# Lecture Notes: A Nanobody on a ParB/Sulfiredoxin Domain

## The target and its site

The target was a ParB/Sulfiredoxin domain-containing protein, and the sequence shown may be only one domain of it. ParB proteins are best known for helping bacteria segregate their chromosomes.

Target sequence: MGKTYSVDALLDLTRNTPVVDFDLKRVTWMIDDDYDVKRMRAADISVPIIVTQLPTGEWVTLDGYHRVIKAAWQEKRKTIPAKIVTPQMLKTL

The binder was a nanobody, a single antibody domain that reaches its target mainly through three loops, CDR1, CDR2 and CDR3.

Starting nanobody sequence: QVQLVESGGGSVQAGGSLRLSCVASGDISKFWNVGWFRQAPGKEREGVAALLVQFGLTYYADSVKGRFTVSLDNAKNTVYLQMNSLKPEDTALYYCAADKRPISGSLYESDYRYWGQGTQVTVSA

This is the structural model for those sequences.
């Protein structure tokens, strides 16, 4: 019975969140080699991903999974533009 | 092997409500994404609602926003789709789907590897 919130609310919450260059190594642990290649190729890596940190310390995407794959594996980048959402911000939803 | 079994389908008059259930045979918390899809006769299957399980983050097709709610009961290993204010165009075979990758907000069927058999929803004018 966990609390839920919509992606539209997340996008609205982060509308004015600063964009930073985010270290891709923090999120590549999530990537499975069984991904949708067409969606990866179509991804626009100039659009900031949205990330948050689990209580255990790992970083995860809330938005931008295929952008991470494209940036890291196809484009061989070390960073990607990102908006960081804290657990406190998520609780306001 | 994970199996997903939908239930709760049926016939209802327009304006009515139904709640669909999807019971997973394995631990549903191992999945990052769960979602509901539907296929009307003669049409392609389309995403209806999705839940990024670890964060409770929900996504809805524009056609169902404000009327449908996806939720999860971890204790019962069950995903629900509450459908209110039903319309004849909601008539379709509804499928539960799941995936172990954290693909946020996916209403794309290609992002889901595990599928149920479907439950029929019929809405009369």
């Amino acid at each position: 019975m966990g609390k839920t919130y919509s992606v539209d609310a997340l996008l609205d919450l982060t509308r004015n969140t600063p964009v930073v260059d985010f270290d891709l190594k923090r999120v590549t642990w999530m990537i499975d080699d069984d991904y949708d290649v067409k969606r990866m190729r179509a991804a626009d890596i100039s659009v900031p991903i949205i990330v948050t940190q689990l209580p255990t310390g790992e970083w995860v995407t809330l938005d931008g999974y295929h952008r991470v794959i494209k940036a890291a594996w196809q484009e061989k980048r070390k960073t990607i533009p990102a908006k960081i959402v804290t657990p406190q911000m998520l609780k306001t939803l | 092997q994970v199996q997903l079994v939908e239930s709760g389908g049926g016939s209802v008059q327009a304006g009515g409500s139904l709640r669909l259930s999807c019971v997973a045979s394995g631990d549903i918390s191992k999945f990052w994404n769960v979602g509901w899809f539907r296929q009307a006769p003669g049409k392609e299957r389309e995403g209806v609602a999705a839940l990024l399980v670890q964060f409770g983050l929900t996504y809805y097709a524009d056609s169902v926003k404000g009327r449908f709610t996806v939720s999860l009961d971890n204790a019962k290993n069950t995903v629900y789709l509450q459908m209110n204010s039903l319309k004849p165009e909601d008539t379709a075979l509804y499928y539960c789907a799941a995936d172990k990758r954290p693909i946020s907000g996916s209403l794309y069927e290609s992002d889901y590897r595990y599928w149920g058999q479907g439950t029929q929803v019929t809405v009369s004018a």

Residues are numbered sequentially along each chain, not by an antibody scheme. Every structure here was a computer model, and every verdict on binding was read from such models; no experiment tested any of them.

The target site had two characters. One side was largely greasy: Tyr5, Val7 and Leu10 near the start of the chain, with Leu54, Val60 and Leu62 on neighboring strands. The other was charged: Asp32, Asp34 and Asp36 in a loop, with Arg39 close by. Trp29 and Met30 added a hydrophobic patch, and Asp63, Gly64 and Tyr65 formed a more polar stretch.

In the starting model, the binder's CDR2 covered the greasy side. Its Phe55 packed against Leu54, Val60 and Leu62, while Leu57 reached Tyr5, Val7 and Leu10. CDR3 handled the charged side: the binder's Arg113 formed salt bridges with Asp32 and Asp34, and its Asp111 paired with Arg39. This design was the first incumbent.

## Ile103 to Ala with Arg113 to Gly

The variant with these two CDR3 mutations came out behind in the prediction, so the starting design remained the incumbent. Ile103 had packed on the target's Tyr65, and Arg113 had bridged Asp32 and Asp34. Neither replacement settled into a reliable position in the model. Glycine has no charge to offer the two aspartates, which probably hurt, but the paired mutations cannot be separated.

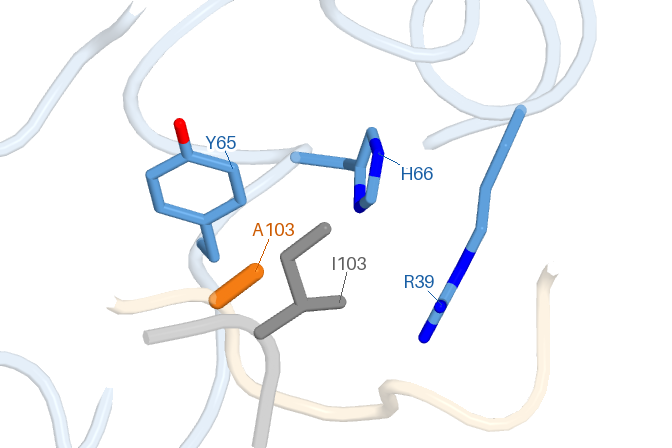
Ile103 to Ala, with the old side chain in gray, the new one in orange and the target's Arg39, Tyr65 and His66 in blue. Each close-up shows one of several predicted models, with close polar atoms joined by dashes; only those that persist from model to model count as bonds in the text.

## Leu52 to Asn with Tyr108 to Trp

With one mutation in CDR2 and one in CDR3, this variant was predicted to bind more strongly than the starting design and became the incumbent. Leu52 had packed on the target's Leu62; Asn52 held no lasting contact. Trp108 kept the packing on Arg39 that Tyr108 had made. Nearby, the binder's Trp32 gained contact with Leu54, and Pro102 shifted from Met30 to Trp29. Tryptophan's broader aromatic surface may have suited the arginine, though the contacts do not show what Asn52 contributed.

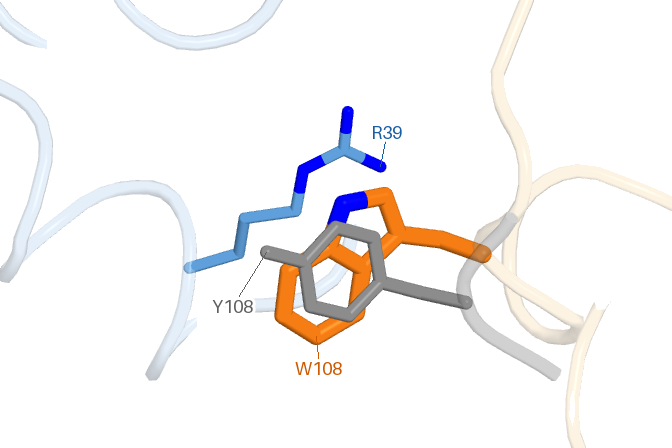
Tyr108 to Trp, shown with the target's Arg39.

## Gly56 to Ser with Ser104 to Arg

This variant's predicted binding was much weaker, and the incumbent stayed in place. In CDR2, Gly56 had shared a backbone-to-backbone hydrogen bond with the target's Tyr5. In CDR3, Ser104 had packed on Asp63. The model gave no dependable placement for either new residue. An arginine might be expected to welcome an aspartate neighbor, but its much greater bulk may have been hard to fit. The Gly56 mutation could equally have been to blame.

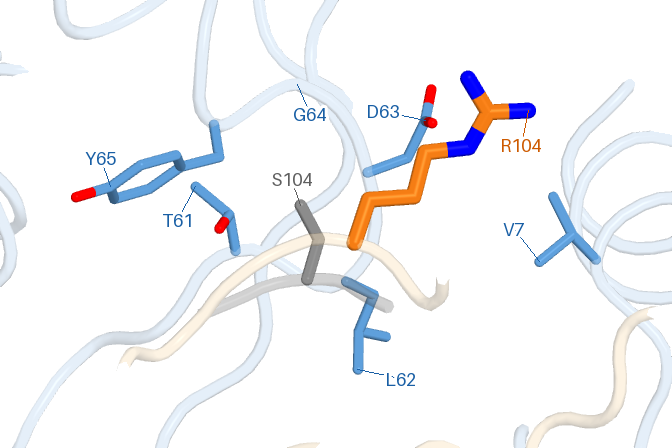
Ser104 to Arg, shown with the target's Val7, Thr61, Leu62, Asp63, Gly64 and Tyr65.

## Pro102 to Ser with Ser104 to Thr

These two CDR3 mutations together were predicted to destabilize the complex severely, and the variant was set aside. Pro102 had packed on the target's Trp29, and Ser104 on Asp63. Neither contact could be traced in the new model, where both residues were poorly placed. Serine offers less hydrophobic surface to a tryptophan than proline does, which may have played a part. The contacts do not settle how much each mutation mattered.

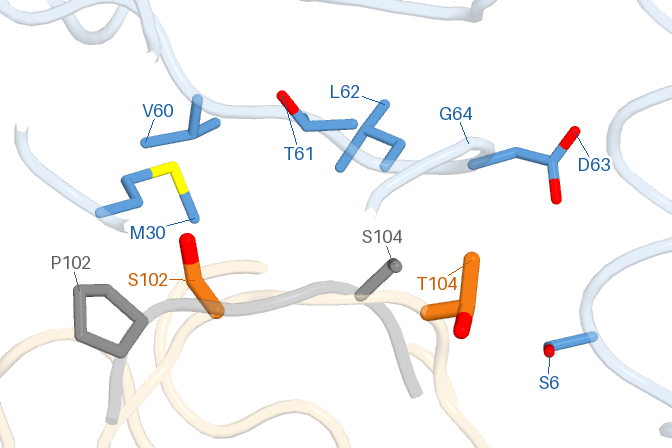
Ser104 to Thr and Pro102 to Ser, shown with the target's Ser6, Met30, Val60, Thr61, Leu62, Asp63 and Gly64.

## Ser104 to Asp

This single CDR3 mutation was expected to enhance affinity, and its variant became the new incumbent. Ser104 had packed only on the target's Asp63. Asp104 also packed on Leu62, Gly64 and Tyr65, and its side chain hydrogen-bonded to Thr61 and to the backbone of Gly64 and Tyr65. It did place a negative charge near Asp63, normally an unfavorable pairing. The added polar contacts presumably outweighed that cost.

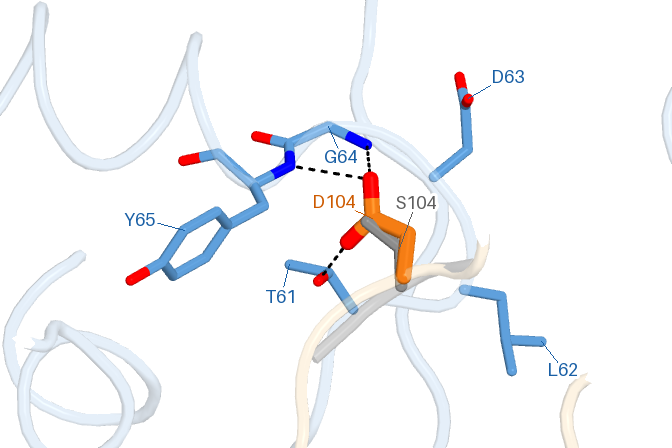
Ser104 to Asp, shown with the target's Thr61, Leu62, Asp63, Gly64 and Tyr65.

## Thr58 to Ile with Asp104 to Asn

Combining a CDR2 mutation with one in CDR3 gave a variant that fell far behind in the prediction, leaving the incumbent unchanged. Thr58 had packed on the target's Thr4 and hydrogen-bonded to Tyr5 and Val7, partly through its side chain. Asp104 had held the Thr61 to Tyr65 stretch. Neither replacement was placed with confidence. Isoleucine cannot make a side-chain hydrogen bond, a likely handicap at position 58, but the effect of Asn104 remained untested on its own.

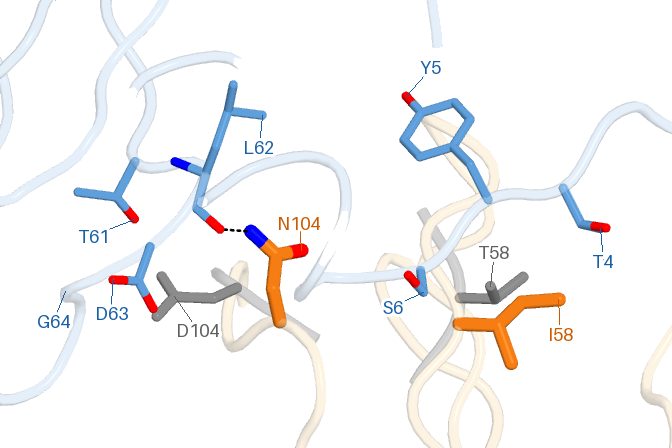
Asp104 to Asn and Thr58 to Ile, shown with the target's Thr4, Tyr5, Ser6, Thr61, Leu62, Asp63 and Gly64.

## Asp111 to Gly

Removing this CDR3 side chain was expected to reduce affinity, and the variant was not carried forward. Asp111 had formed a salt bridge with the target's Arg39, whereas Gly111 made no lasting contact. The neighboring binder residue Ser110 also lost its hydrogen bond to Asp36. As this was the only mutation, the predicted loss could be assigned to it, most simply through the missing negative charge opposite Arg39.

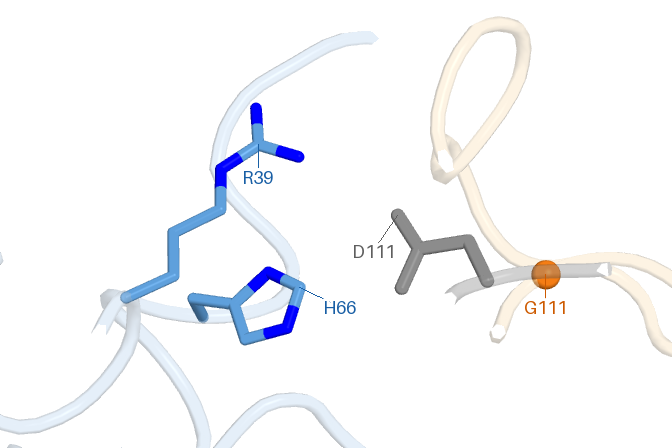
Asp111 to Gly, shown with the target's Arg39 and His66.

## Leu57 to Val with Thr58 to Val

This pair of neighboring CDR2 mutations came out behind in the prediction, and the incumbent was kept. Leu57 had packed on the target's Tyr5, Leu10 and Leu62; the smaller Val57 touched Tyr5 and Val7 instead. Val58 kept the backbone pairing with Tyr5 and Val7 but lost the side-chain hydrogen bond to Tyr5's backbone. Binder residues Tyr59, Tyr60 and Val70 picked up new contacts, while Trp32 lost Leu54. Less hydrophobic reach at 57 and lost polarity at 58 were both plausible causes.

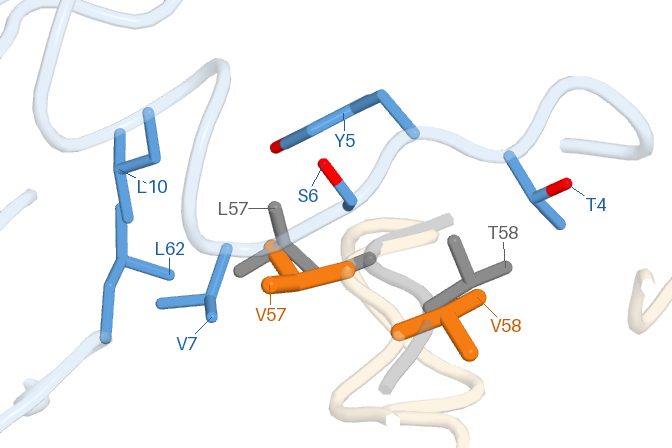
Thr58 to Val and Leu57 to Val, shown with the target's Thr4, Tyr5, Ser6, Val7, Leu10 and Leu62.

## Leu57 to Ser with Asp104 to Arg

The variant joining these CDR2 and CDR3 mutations was predicted to form a far less stable complex, so the incumbent stood. Leu57 had lain against the target's Tyr5, Leu10 and Leu62, a greasy setting in which a small polar serine would be expected to do poorly. Asp104 had served the Thr61 to Tyr65 stretch. Since neither new residue had a trustworthy position, the model could not divide the blame.

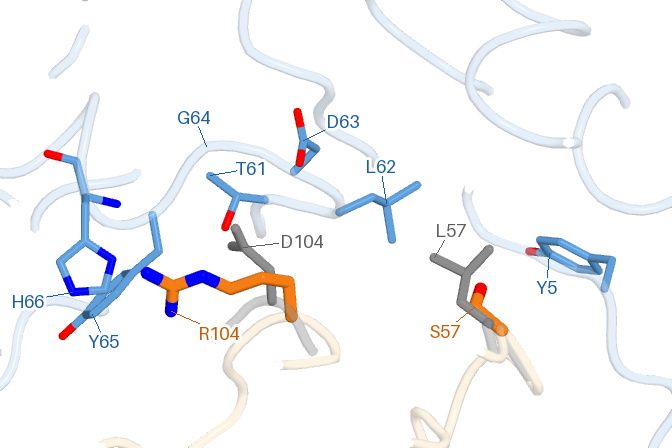
Asp104 to Arg and Leu57 to Ser, with the variant laid onto the earlier design's pose, shown with the target's Tyr5, Thr61, Leu62, Asp63, Gly64, Tyr65 and His66.

## Asp104 to Gly

Tested alone, this CDR3 mutation was predicted to weaken binding greatly, and the incumbent was retained. The side-chain contacts of Asp104 with the target's Thr61 to Tyr65 stretch disappeared, leaving Gly104 a single backbone-to-backbone hydrogen bond with Thr61. In CDR2, Phe55 also lost its backbone hydrogen bond to Tyr5. Glycine has no side chain with which to replace the lost polar contacts, the likeliest reason for the drop.

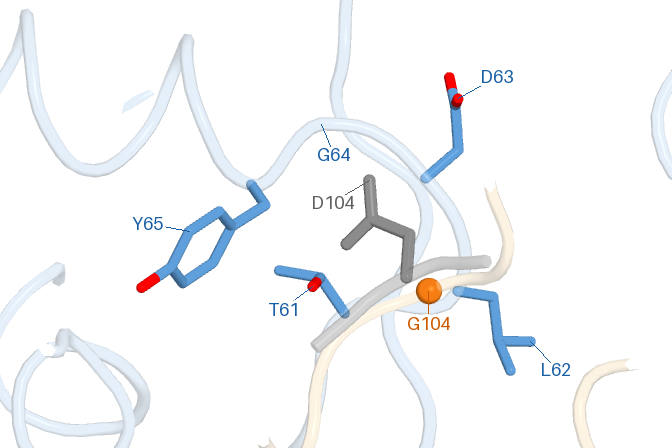
Asp104 to Gly, shown with the target's Thr61, Leu62, Asp63, Gly64 and Tyr65.

## Leu57 to Asn with Arg101 to Lys

Predicted binding was much weaker for this variant, which paired a CDR2 mutation with one in CDR3, and it was dropped. Leu57 had packed on the target's Tyr5, Leu10 and Leu62. Arg101 had packed on Asp32 and hydrogen-bonded to the backbone of Asp34. Neither replacement could be positioned reliably. Lysine preserves the positive charge, so polar asparagine on a greasy patch was the more obvious suspect, though not a proven one.

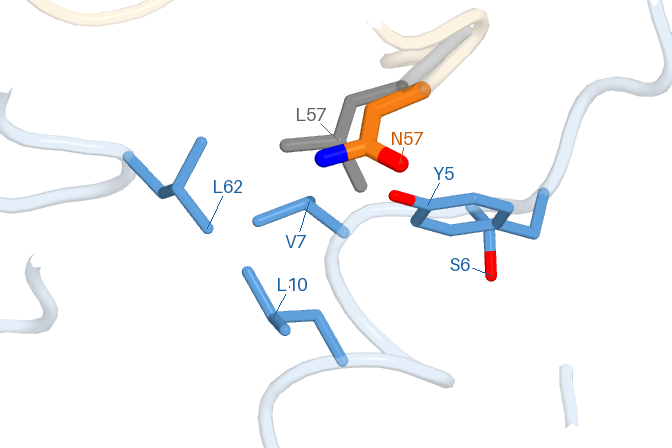
Leu57 to Asn, with the variant laid onto the earlier design's pose, shown with the target's Tyr5, Ser6, Val7, Leu10 and Leu62.

## Thr58 to Asn

This single CDR2 mutation left predicted binding essentially unchanged, so the incumbent was not replaced. Thr58 had packed on the target's Thr4 and used its side chain to hydrogen-bond to Tyr5's backbone. Asn58 instead hydrogen-bonded to Thr4 and packed on Tyr5, while the backbone pairing with Tyr5 and Val7 persisted. One polar side chain had apparently stood in for another.

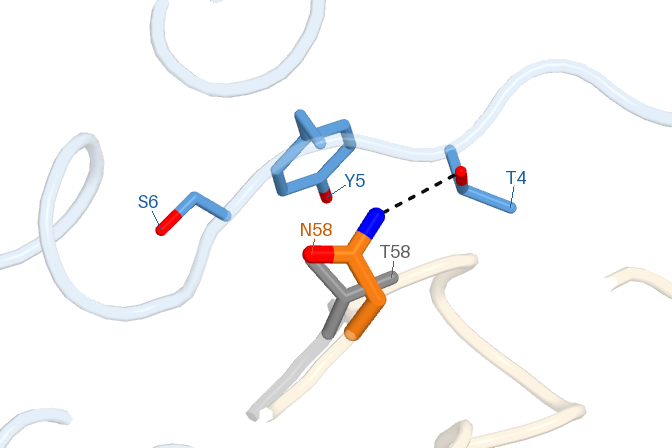
Thr58 to Asn, shown with the target's Thr4, Tyr5 and Ser6.

## Pro102 to Tyr with Ser106 to Thr

With both mutations in CDR3, this variant came out ahead in the prediction and became the incumbent. Pro102 had packed on the target's Trp29; Tyr102 covered both Trp29 and Met30. Position 106 stayed at the fringe, only grazing Arg39 before and after. In CDR2, the binder's Gln54 gained packing on Leu54. Tyrosine's larger aromatic surface probably suited the hydrophobic patch, although Thr106 was never tested separately.

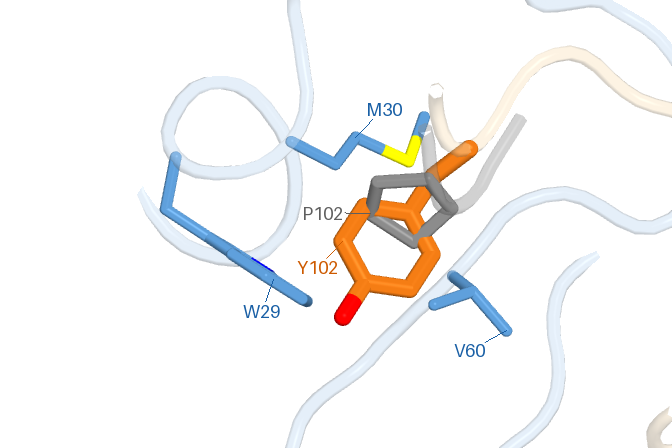
Pro102 to Tyr, shown with the target's Trp29, Met30 and Val60.

## Leu57 to Val with Tyr59 to Phe

These two CDR2 mutations were expected to reduce affinity sharply, and the incumbent remained. Leu57 had packed on the target's Tyr5, Leu10 and Leu62, and Tyr59 on Val7. The model lost a clear placement for both. Valine is smaller than leucine and may have filled the greasy surface less well. Phenylalanine keeps the aromatic ring, and nothing in the contacts showed how much its missing hydroxyl mattered.

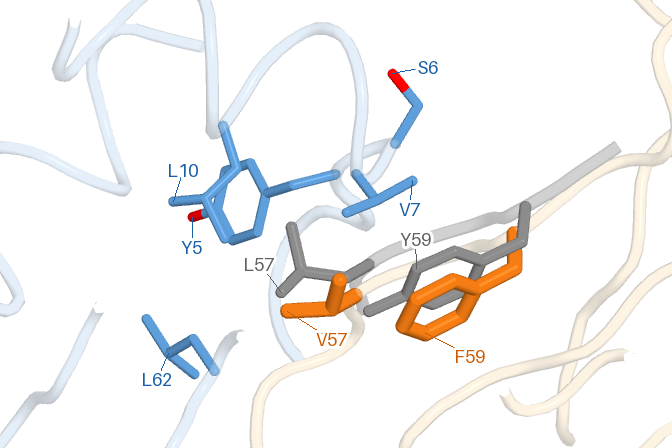
Leu57 to Val and Tyr59 to Phe, shown with the target's Tyr5, Ser6, Val7, Leu10 and Leu62.

## Ile103 to Thr with Asp104 to Ser

This pair of adjacent CDR3 mutations was predicted to stabilize the complex, and the variant became the incumbent. Thr103 still packed on the target's Tyr65, as Ile103 had. Ser104, a return to the starting residue, gave up the hydrogen bond to Thr61 but kept those to the backbone of Gly64 and Tyr65. It also removed the negative charge near Asp63, which may have helped. The two contributions were not separated.

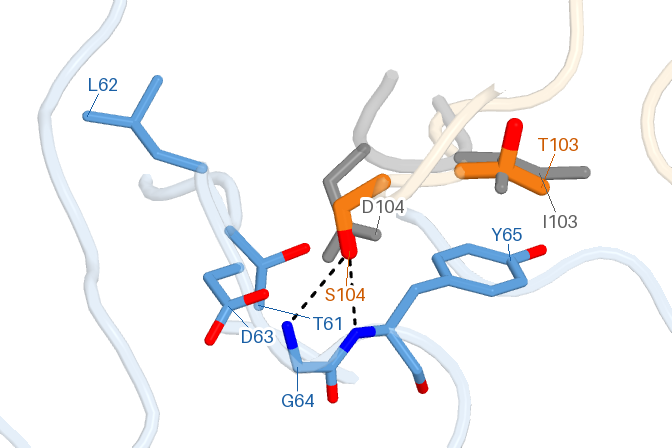
Asp104 to Ser and Ile103 to Thr, shown with the target's Thr61, Leu62, Asp63, Gly64 and Tyr65.

## Leu57 to Ile with Ser104 to Lys

The variant with these CDR2 and CDR3 mutations trailed the incumbent by a wide margin in the prediction and was discarded. Leu57 had packed across the target's Tyr5, Ser6, Val7, Leu10 and Leu62, while Ser104 had hydrogen-bonded to the backbone of Gly64 and Tyr65. Both replacements were left without a credible position. Lysine is much larger than serine, so crowding was a reasonable suspicion, but Ile57 may have contributed too.

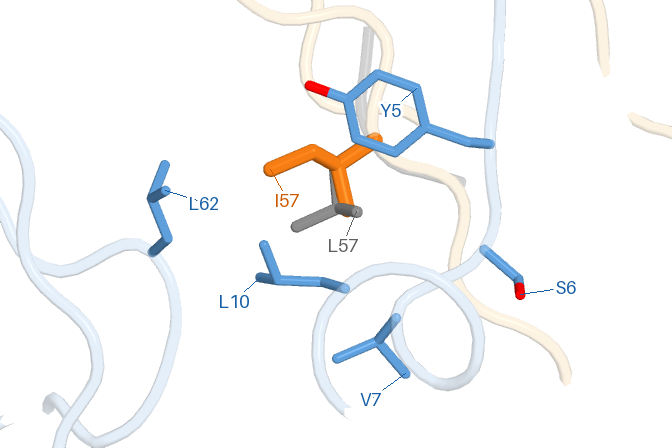
Leu57 to Ile, shown with the target's Tyr5, Ser6, Val7, Leu10 and Leu62.

## Phe55 to Trp with Thr58 to Leu

This CDR2 pair was predicted to destabilize the complex strongly, and the incumbent was kept. Phe55 had sat among the target's Thr52, Leu54, Val60, Leu62 and Leu90, and Thr58 had hydrogen-bonded to Tyr5's backbone. Neither new residue found a dependable place. Tryptophan may have been too large for Phe55's position, and leucine cannot replace threonine's side-chain hydrogen bond; the model could not weigh one against the other.

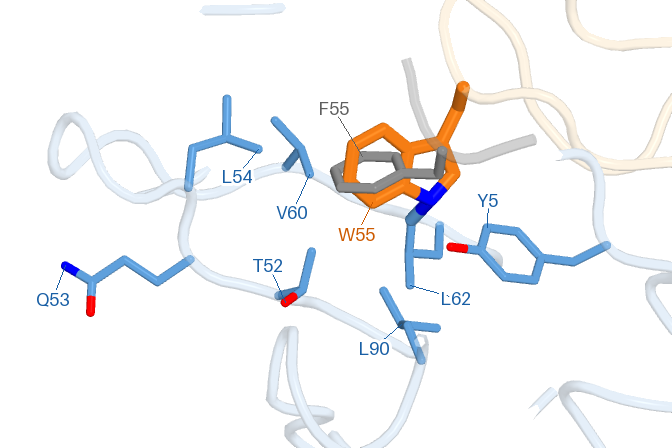
Phe55 to Trp, shown with the target's Tyr5, Thr52, Gln53, Leu54, Val60, Leu62 and Leu90.

## The final design

The overall best was the variant that introduced Thr103 and Ser104. Relative to the start, it carried Asn52, Tyr102, Thr103, Thr106 and Trp108, and its predicted binding was far stronger.

Final nanobody sequence: QVQLVESGGGSVQAGGSLRLSCVASGDISKFWNVGWFRQAPGKEREGVAALNVQFGLTYYADSVKGRFTVSLDNAKNTVYLQMNSLKPEDTALYYCAADKRYTSGTLWESDYRYWGQGTQVTVSA

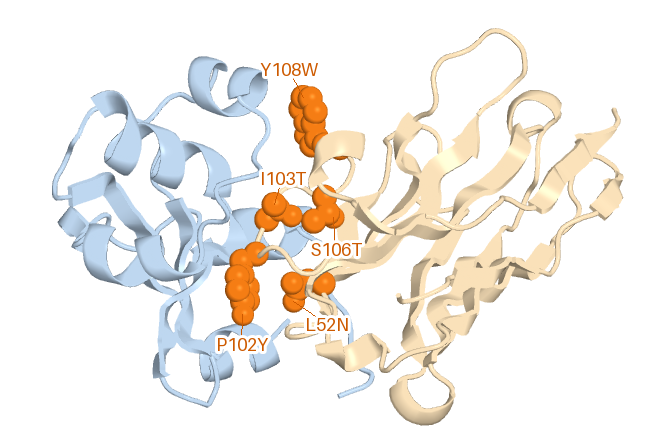
The whole final complex, with the target in pale blue, the binder in pale orange and the side chains that differ from the start as orange spheres.

## What this target wants from a binder

The predictions favored a greasy CDR2 against the target's Tyr5, Val7, Leu10, Leu54, Val60 and Leu62. Phe55 and Leu57 carried that surface. Every replacement tried at 57, whether smaller, polar or merely reshaped, fell behind, but always alongside another mutation, so the preference for leucine was strong only as a pattern. Position 58 favored a polar side chain: Thr and Asn were predicted to be equivalent, while the greasy substitutes appeared only in losing pairs.

In CDR3, position 104 favored a small polar or acidic side chain able to hydrogen-bond to the backbone of Gly64 and Tyr65. Glycine alone was predicted to be very costly there. Arginine and lysine fared badly each time, though never alone, and Thr and Asn also failed in company. Position 103 tolerated threonine against Tyr65.

Large aromatics at 102, facing Trp29 and Met30, and at 108, facing Arg39, appeared in variants that came out ahead, each with a partner mutation. A negative charge at 111, opposite Arg39, had the support of a single-mutation test. Positive charges at 101 and 113 matched the target's acidic loop, but their importance rested on contacts and paired mutations. The predictions therefore advised against stripping charge from that side, putting polar groups on the greasy side, or crowding position 104.